Designing a nanobody against a HicB family antitoxin

How can a binder grip a surface that mixes acidic side chains with exposed hydrophobic ones? That is the problem posed by this site on a HicB family antitoxin, part of a type II toxin-antitoxin system from Eubacteriales. Burying a greasy group can be rewarding, but burying a carboxylate without a partner is costly. All structures and binding outcomes here are computed by a model, not measured.

The target sequence is MDKLYYPAIMHPEDEGGYSVWLHDVSGCISQGETLPEAVENIKDALGLYYEDAAEGKSTLPAPSAPNGAELESGEFVVMIEFSPSEYLKASSTKAVKKTLSIPAWLNNMAEAQQLNFSAVLQSALVERLNAGLSE

The starting nanobody is EVQLVESGGGLVQPGGSLRLSCAASGRTESIDSMGWFRQAPGKGRELVASIRAIRGKTYYPDSVEGRFTISRDNAKRMVYLQMNSLRAEDTAVYYCAALAPGPAGRPERYWGQGTQVTVSS

Predicted starting complex, target first:
Amino acid sequence: MDKLYYPAIMHPEDEGGYSVWLHDVSGCISQGETLPEAVENIKDALGLYYEDAAEGKSTLPAPSAPNGAELESGEFVVMIEFSPSEYLKASSTKAVKKTLSIPAWLNNMAEAQQLNFSAVLQSALVERLNAGLSE
Amino acid sequence: EVQLVESGGGLVQPGGSLRLSCAASGRTESIDSMGWFRQAPGKGRELVASIRAIRGKTYYPDSVEGRFTISRDNAKRMVYLQMNSLRAEDTAVYYCAALAPGPAGRPERYWGQGTQVTVSS
């Protein structure tokens, strides 16, 4: 019910690898050095288009039948499964990686106490943001 | 659409280093990935490094793994190729490339004019 299946057109490149695009989603493109990589990458690109559509910035077209795409020589269709609900669940809990520098003395003391740097940072950021809002 | 301008090529001795730069302009917000290709005389172009806009995922073929590093500066719309431990077989014209949607919505690869790298004693 929640799963959508978009026809993706795979185009083998002279330099090796594949370029790929969704027949139904204009501008949704990617590439990969292998077929599995190209599939993974176009799903990532589709996810970003879905985010824009979910925010009302665009519309995500309904998938068409796989036999509706016009193919050039050597091209073929791969059906890309996409689940908006599964994508949203995965995206809403995904941590963002930040690379930071702190003084060595502070790092050494924190490590000696086995502090969880991520948890401490998250708590401090929440407190700072709430202080700004409550003021 | 997308315009690319390379710089930083030149003559270097074996074991040396060079840093190539690529400035992107035009409709850069639609770029899926950028990379560097090289073409030695009488050979086809080959990919030597790429970096995706999504999460900065990089790729290197075995021939340059550990020696070349691609990086980007999104604020300056620049992509760099740091080439270390250069060998004679790295001699080629190096092209910056970007993959973005073309007018018909199909992927289109845009190329710079190329910069010569010569590794010679």
């Amino acid at each position: 019910m929640d799963k959508l299946y978009y026809p993706a057109i795979m185009h083998p490149e002279d330099e090796g690898g594949y370029s790929v695009w969704l027949h139904d989603v204009s501008g949704c493109i990617s590439q990969g050095e292998t077929l599995p990589e190209a599939v993974e990458n176009i799903k990532d690109a589709l996810g970003l288009y879905y985010e824009d559509a979910a925010e009302g910035k665009s519309t995500l077209p309904a998938p068409s039948a796989p036999n509706g795409a016009e193919l050039e020589s050597g091209e073929f269709v791969v059906m890309i499964e996409f689940s908006p609900s599964e994508y949203l669940k995965a995206s809403s809990t995904k941590a963002v990686k930040k690379t930071l520098s702190i003084p060595a003395w502070l790092n050494n003391m924190a490590e000696a106490q086995q502090l969880n740097f991520s948890a401490v940072l998250q708590s401090a950021l929440v407190e700072r943001l709430n202080a700004g809002l409550s003021e | 659409e997308v315009q690319l301008v390379e710089s930083g090529g030149g003559l270097v001795q074996p074991g040396g280093s060079l840093r190539l730069s690529c400035a992107a302009s035009g409709r850069t917000e639609s770029i899926d990935s950028m990379g560097w290709f090289r073409q030695a005389p009488g050979k086809g172009r080959e990919l030597v490094a790429s970096i995706r806009a999504i999460r900065g995922k990089t790729y290197y073929p075995d021939s340059v793994e550990g020696r070349f590093t691609i990086s980007r500066d999104n604020a300056k719309r620049m992509v760099y190729l740091q080439m270390n431990s250069l060998r004679a077989e790295d001699t080629a014209v190096y092209y910056c490339a970007a993959l973005a949607p073309g007018p018909a919505g199909r992927p289109e690869r845009y190329w710079g004019q190329g910069t010569q790298v010569t590794v010679s004693s």

Numbering runs sequentially along each chain, without an antibody scheme. Each design is built on the current lead, initially the starting nanobody, and compared with it.

Binder S33 in CDR1 hydrogen-bonds to target Q31, while L99 in CDR3 rests on the target's I29, S30 and Q31 strand. Where does S33D/L99G rank in predicted binding? Far below the current lead. The model finds no reliable pose. Losing the leucine side chain and adding an acid near an acidic surface could both contribute.

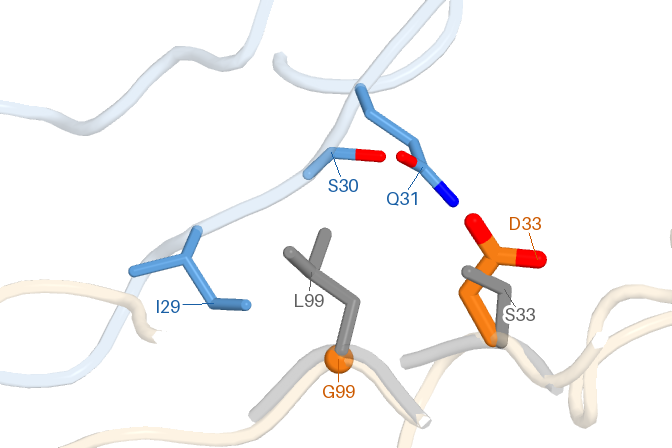
S33D/L99G laid onto the earlier pose near target I29, S30 and Q31, with old side chains gray, new ones orange and target residues blue. These views use one predicted model apiece and draw its polar contacts as dashes; only those that persist from model to model count as bonds in the text.

Y59 in the binder's CDR2 lies against target E33. Is binding predicted to improve with Y59Q? No, it stays about the same. Glutamine hydrogen-bonds to target E37 instead, perhaps trading one modest contact for another.

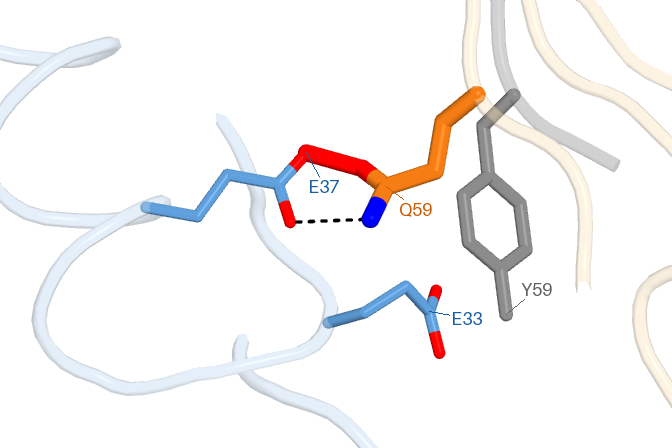
Y59Q with target E33 and E37.

Binder L99 covers target I29 through Q31, and nearby P101 meets target G27 and I29. Is L99T/P101Y expected to be favorable? No, unfavorable. Tyrosine keeps the proline's partners, but threonine only grazes target S19 and Q31, and binder R109 loses its hydrogen bond to Q31. Thinner packing at 99 is a plausible cause, though the substitutions are not separated.

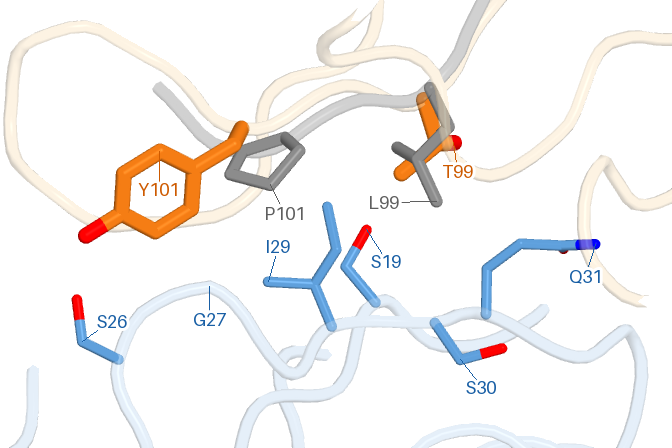
L99T/P101Y with target S19, G27, I29, S30 and Q31.

Binder D32 touches target I29 and hydrogen-bonds to S30. Binder R52 hydrogen-bonds to target S30 and N41 and pairs with D44, while P101 meets G27 and I29. True or false: D32M/R52N/P101E outperforms the current lead in the model? False, it falls far short, with no trustworthy pose. Disrupted polar contacts and a charge beside hydrophobic I29 are both possible reasons.

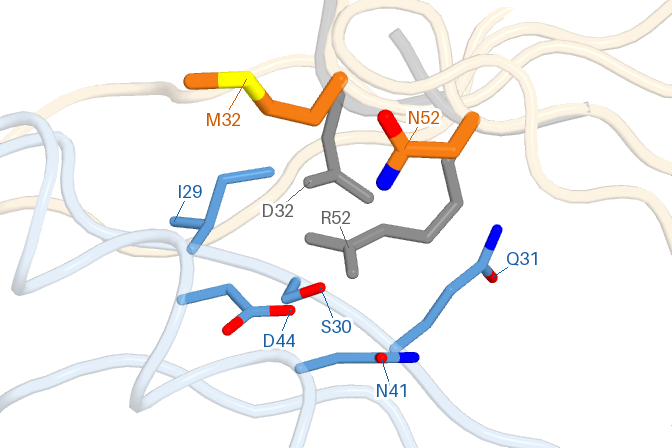
D32M and R52N laid onto the earlier pose near target I29, S30, N41 and D44.

I54 in CDR2 sits on the target helix at D44, A45 and L48, while G105 in CDR3 only brushes target W21 and I29. How does I54A/G105Y rank in computed binding? Higher, and it becomes the current lead. Tyrosine settles on target S26 and G27, alanine scarcely reaches L48, and binder R55 now packs against D44, although R52 loses its hydrogen bonds to N41. The added loop contact may outweigh the losses, but neither substitution can take sole credit.

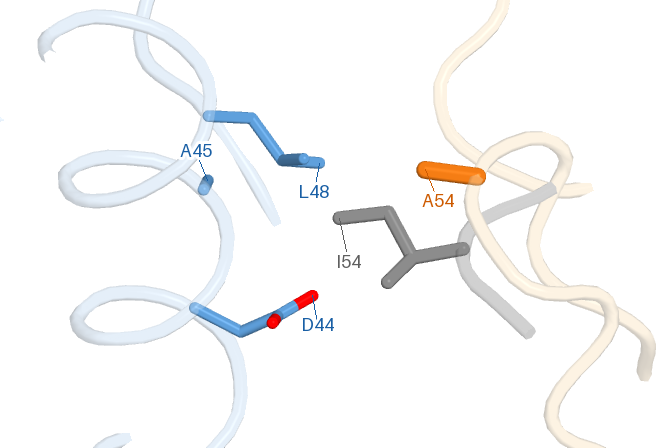
I54A with target D44, A45 and L48.

Binder R55 in CDR2 forms a salt bridge with target D44 and a hydrogen bond to Y87. Does R55L improve predicted binding? No, it makes it worse. Leucine still touches D44 but can make neither polar interaction, and binder R52 also loses its bridge to D44. The carboxylate is probably left covered without a compensating charge.

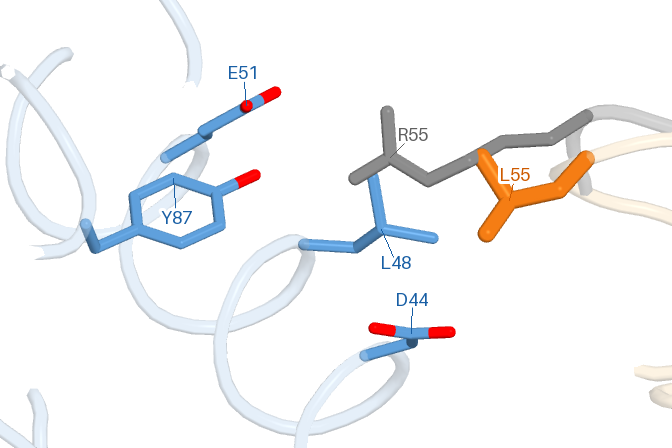
R55L with target D44, L48, E51 and Y87.

Binder S33 bonds to target Q31, and Y59 leans on target E33. Would the model call S33F/Y59D favorable? No, strongly unfavorable. Phenylalanine packs on Q31, but binder D32 loses its hold on S30, and the new aspartate lies near target E37. Crowding and charge repulsion may both be at work.

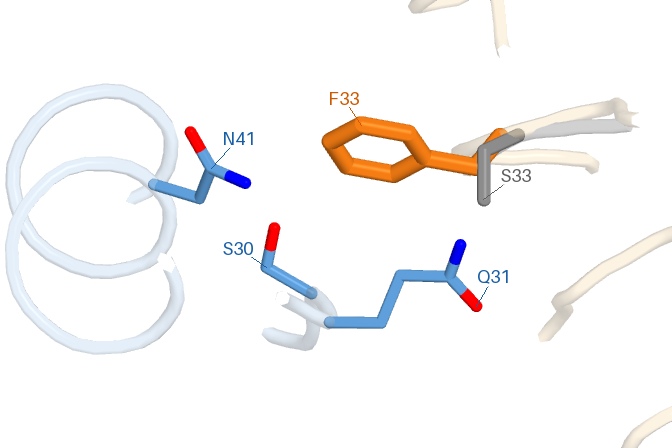
S33F with target S30, Q31 and N41.

Binder R52 engages target S30, N41 and D44, P101 touches I29, and R106 in CDR3 lies on target W21 while pairing with E75. True or false: R52V/P101Y/R106F is predicted to beat the current lead? False, it does far worse. No dependable pose emerges, possibly because two salt bridges are removed together.

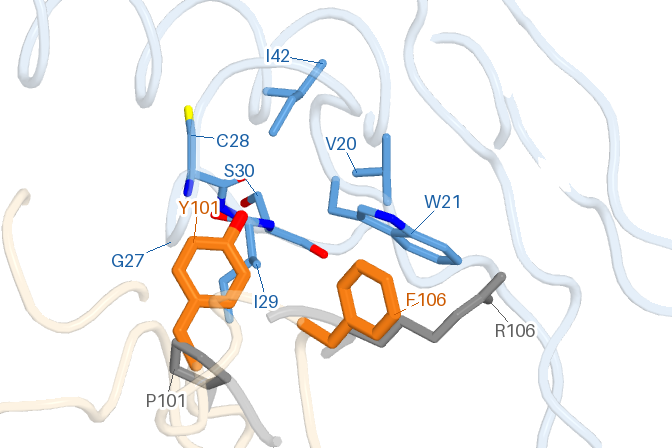
P101Y and R106F laid onto the earlier pose near target W21, G27, I29 and S30.

Binder D32 holds target I29 and S30, Y59 touches E33, and Y105 covers S26 and G27. Where does the model place D32E/Y59F/Y105F? About level with the current lead, which stays. Glutamate preserves the S30 hydrogen bond, and the phenylalanines keep E33 and S26, though G27 is lost. Neither tyrosine hydroxyl appears essential.

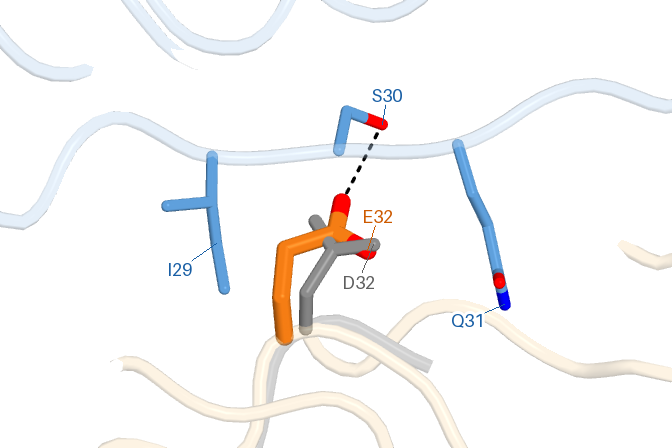
D32E with target I29, S30 and Q31.

Binder S33 makes its hydrogen bond to target Q31. Is binding computed to be better with S33T alone? No, about the same. Threonine packs on Q31 in place of that bond, and binder A54 settles against target L48, apparently an even exchange.

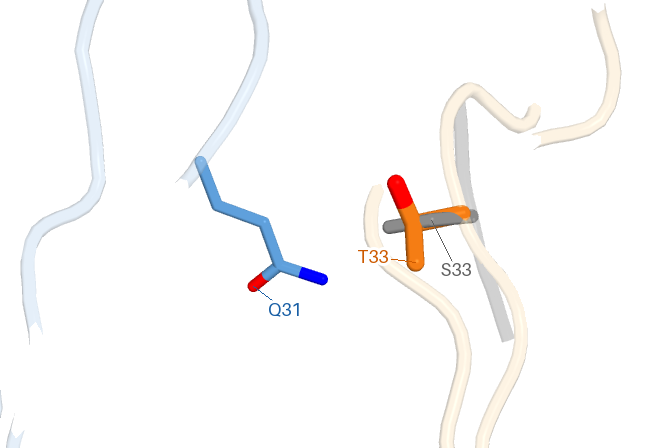
S33T with target Q31.

Binder K57 in CDR2 pairs with target E40 and bonds to N41. In CDR3, R106 meets target W21 and E75, and R109 engages E13, E15 and Q31. Is K57R/R106I/R109V favorable in the prediction? No, highly unfavorable, and the pose is unresolved. K57R conserves charge, so losing two arginines that face glutamates is the likelier explanation, though it is not isolated.

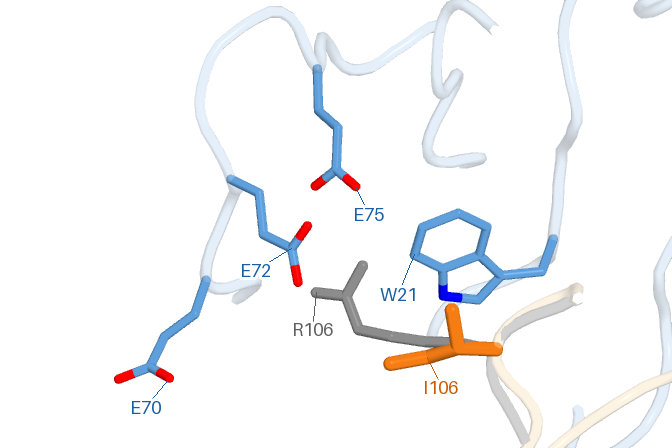
R106I laid onto the earlier pose near target W21, E70, E72 and E75.

Binder S33 and L99 both contact target Q31, with L99 also covering I29 and S30. True or false: S33R/L99R should outperform the current lead in the model? False, it underperforms badly. The pose shifts, R33 pairs with target E15 and R99 with E13, and binder D32 leaves I29 and S30. New salt bridges seem unable to replace a close fit on the strand.

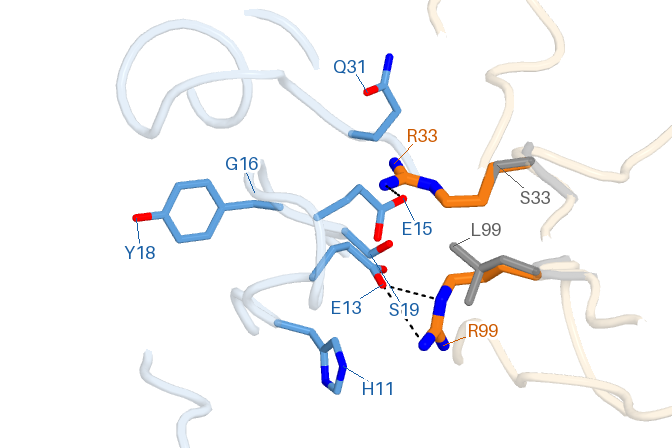
S33R/L99R near target E13, E15 and Q31, with the old binder laid onto the new pose.

Binder P101 at this point touches only target I29. How does P101V rank in predicted binding? Above the current lead, which it replaces. Valine contacts both target G27 and I29, suggesting that a compact, branched hydrophobic group fills this spot better than proline.

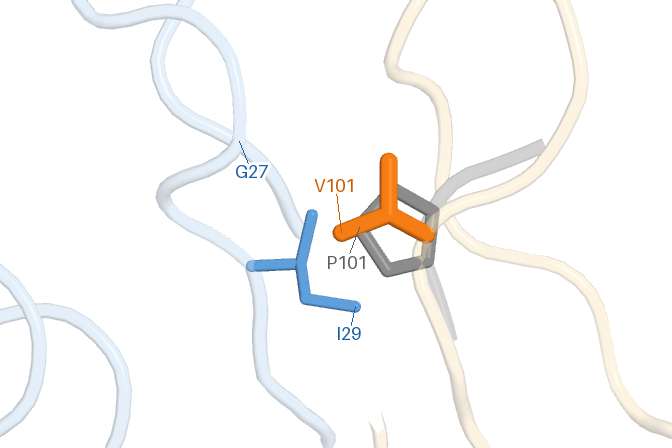
P101V with target G27 and I29.

With V101 in place, binder S33 still bonds to target Q31. Does S33T improve modelled binding now? No, it is again about the same. Packing on Q31 replaces the hydrogen bond, so either small side chain seems to serve.

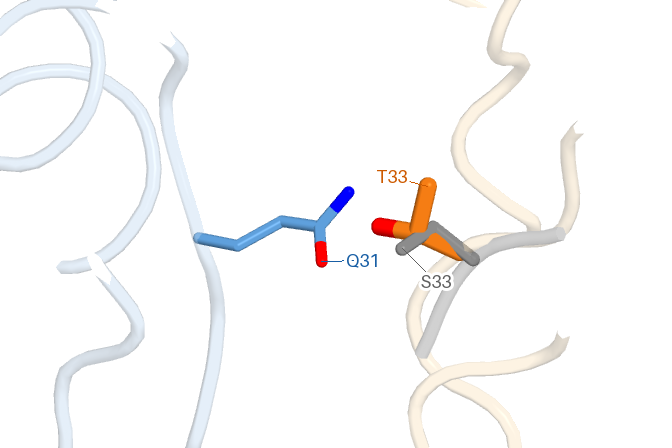
S33T beside target Q31.

Binder S33 bonds to target Q31, whereas A53 and G56 in CDR2 have no lasting target contact. Is S33T/A53V/G56D predicted to be favorable? Yes, and it becomes the current lead. Threonine packs on Q31, binder R52 adds packing on D44, and K57 loses its bond to N41. V53 and D56 make no lasting contact either, so the contacts do not explain the gain. Since S33T alone is neutral, an effect on CDR2 shape is one possibility.

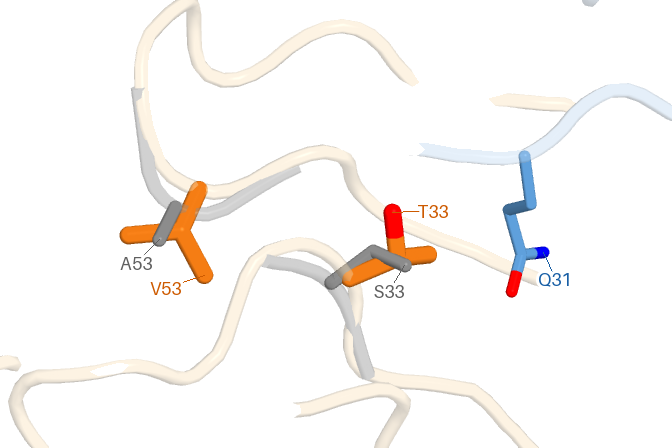
S33T and A53V with target Q31.

Binder Y105 rests on target S26 and G27. True or false: Y105L is expected to outperform the current lead? False, the two roughly tie, and tyrosine stays. Leucine keeps only the S26 contact, which suggests an aromatic ring is optional here.

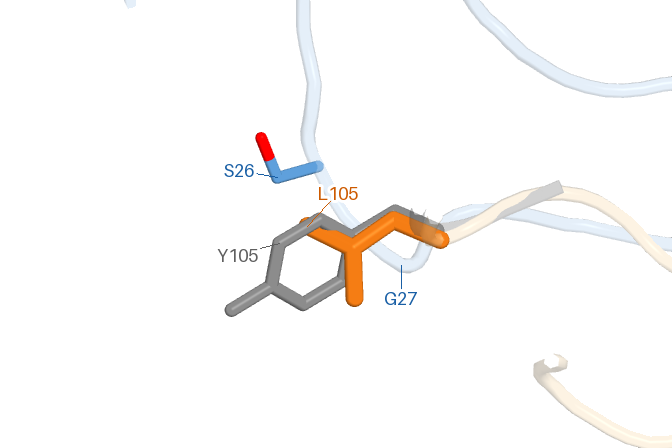
Y105L with target S26 and G27.

The best design overall carries S33T/A53V/I54A/G56D/P101V/G105Y. Its predicted binding is far better than the start's, and the model is confident in its interface.

Its sequence is EVQLVESGGGLVQPGGSLRLSCAASGRTESIDTMGWFRQAPGKGRELVASIRVARDKTYYPDSVEGRFTISRDNAKRMVYLQMNSLRAEDTAVYYCAALAVGPAYRPERYWGQGTQVTVSS

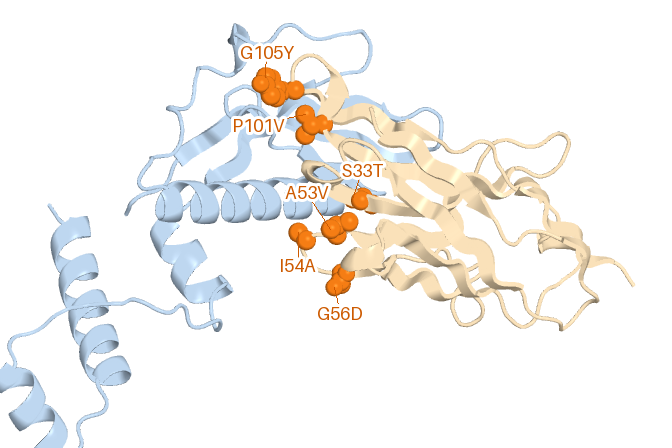
The final complex, with the target pale blue, the binder pale orange and side chains that differ from the start as orange spheres.

So what does this target want? The predictions favor a close fit over its I29 to Q31 strand: an acid at binder position 32 to bond with S30, serine or threonine at 33, leucine at 99 and valine at 101. Binder P107 lies on target S19, W21 and I29 throughout the leads, though it is never varied. Tyrosine, phenylalanine or leucine at binder 105 can cover target S26, and position 59 accepts tyrosine, phenylalanine or glutamine.

Around this core, the predictions favor positive side chains facing target acids: binder R52 and R55 at D44, K57 at E40, R106 near E72 and E75, and R109 at E15. Only R55 is tested alone. They argue against making those arginines hydrophobic and, on evidence from combined substitutions, against bulk at 33, shrinking or charging 99, and an acid at 59 beside target E37.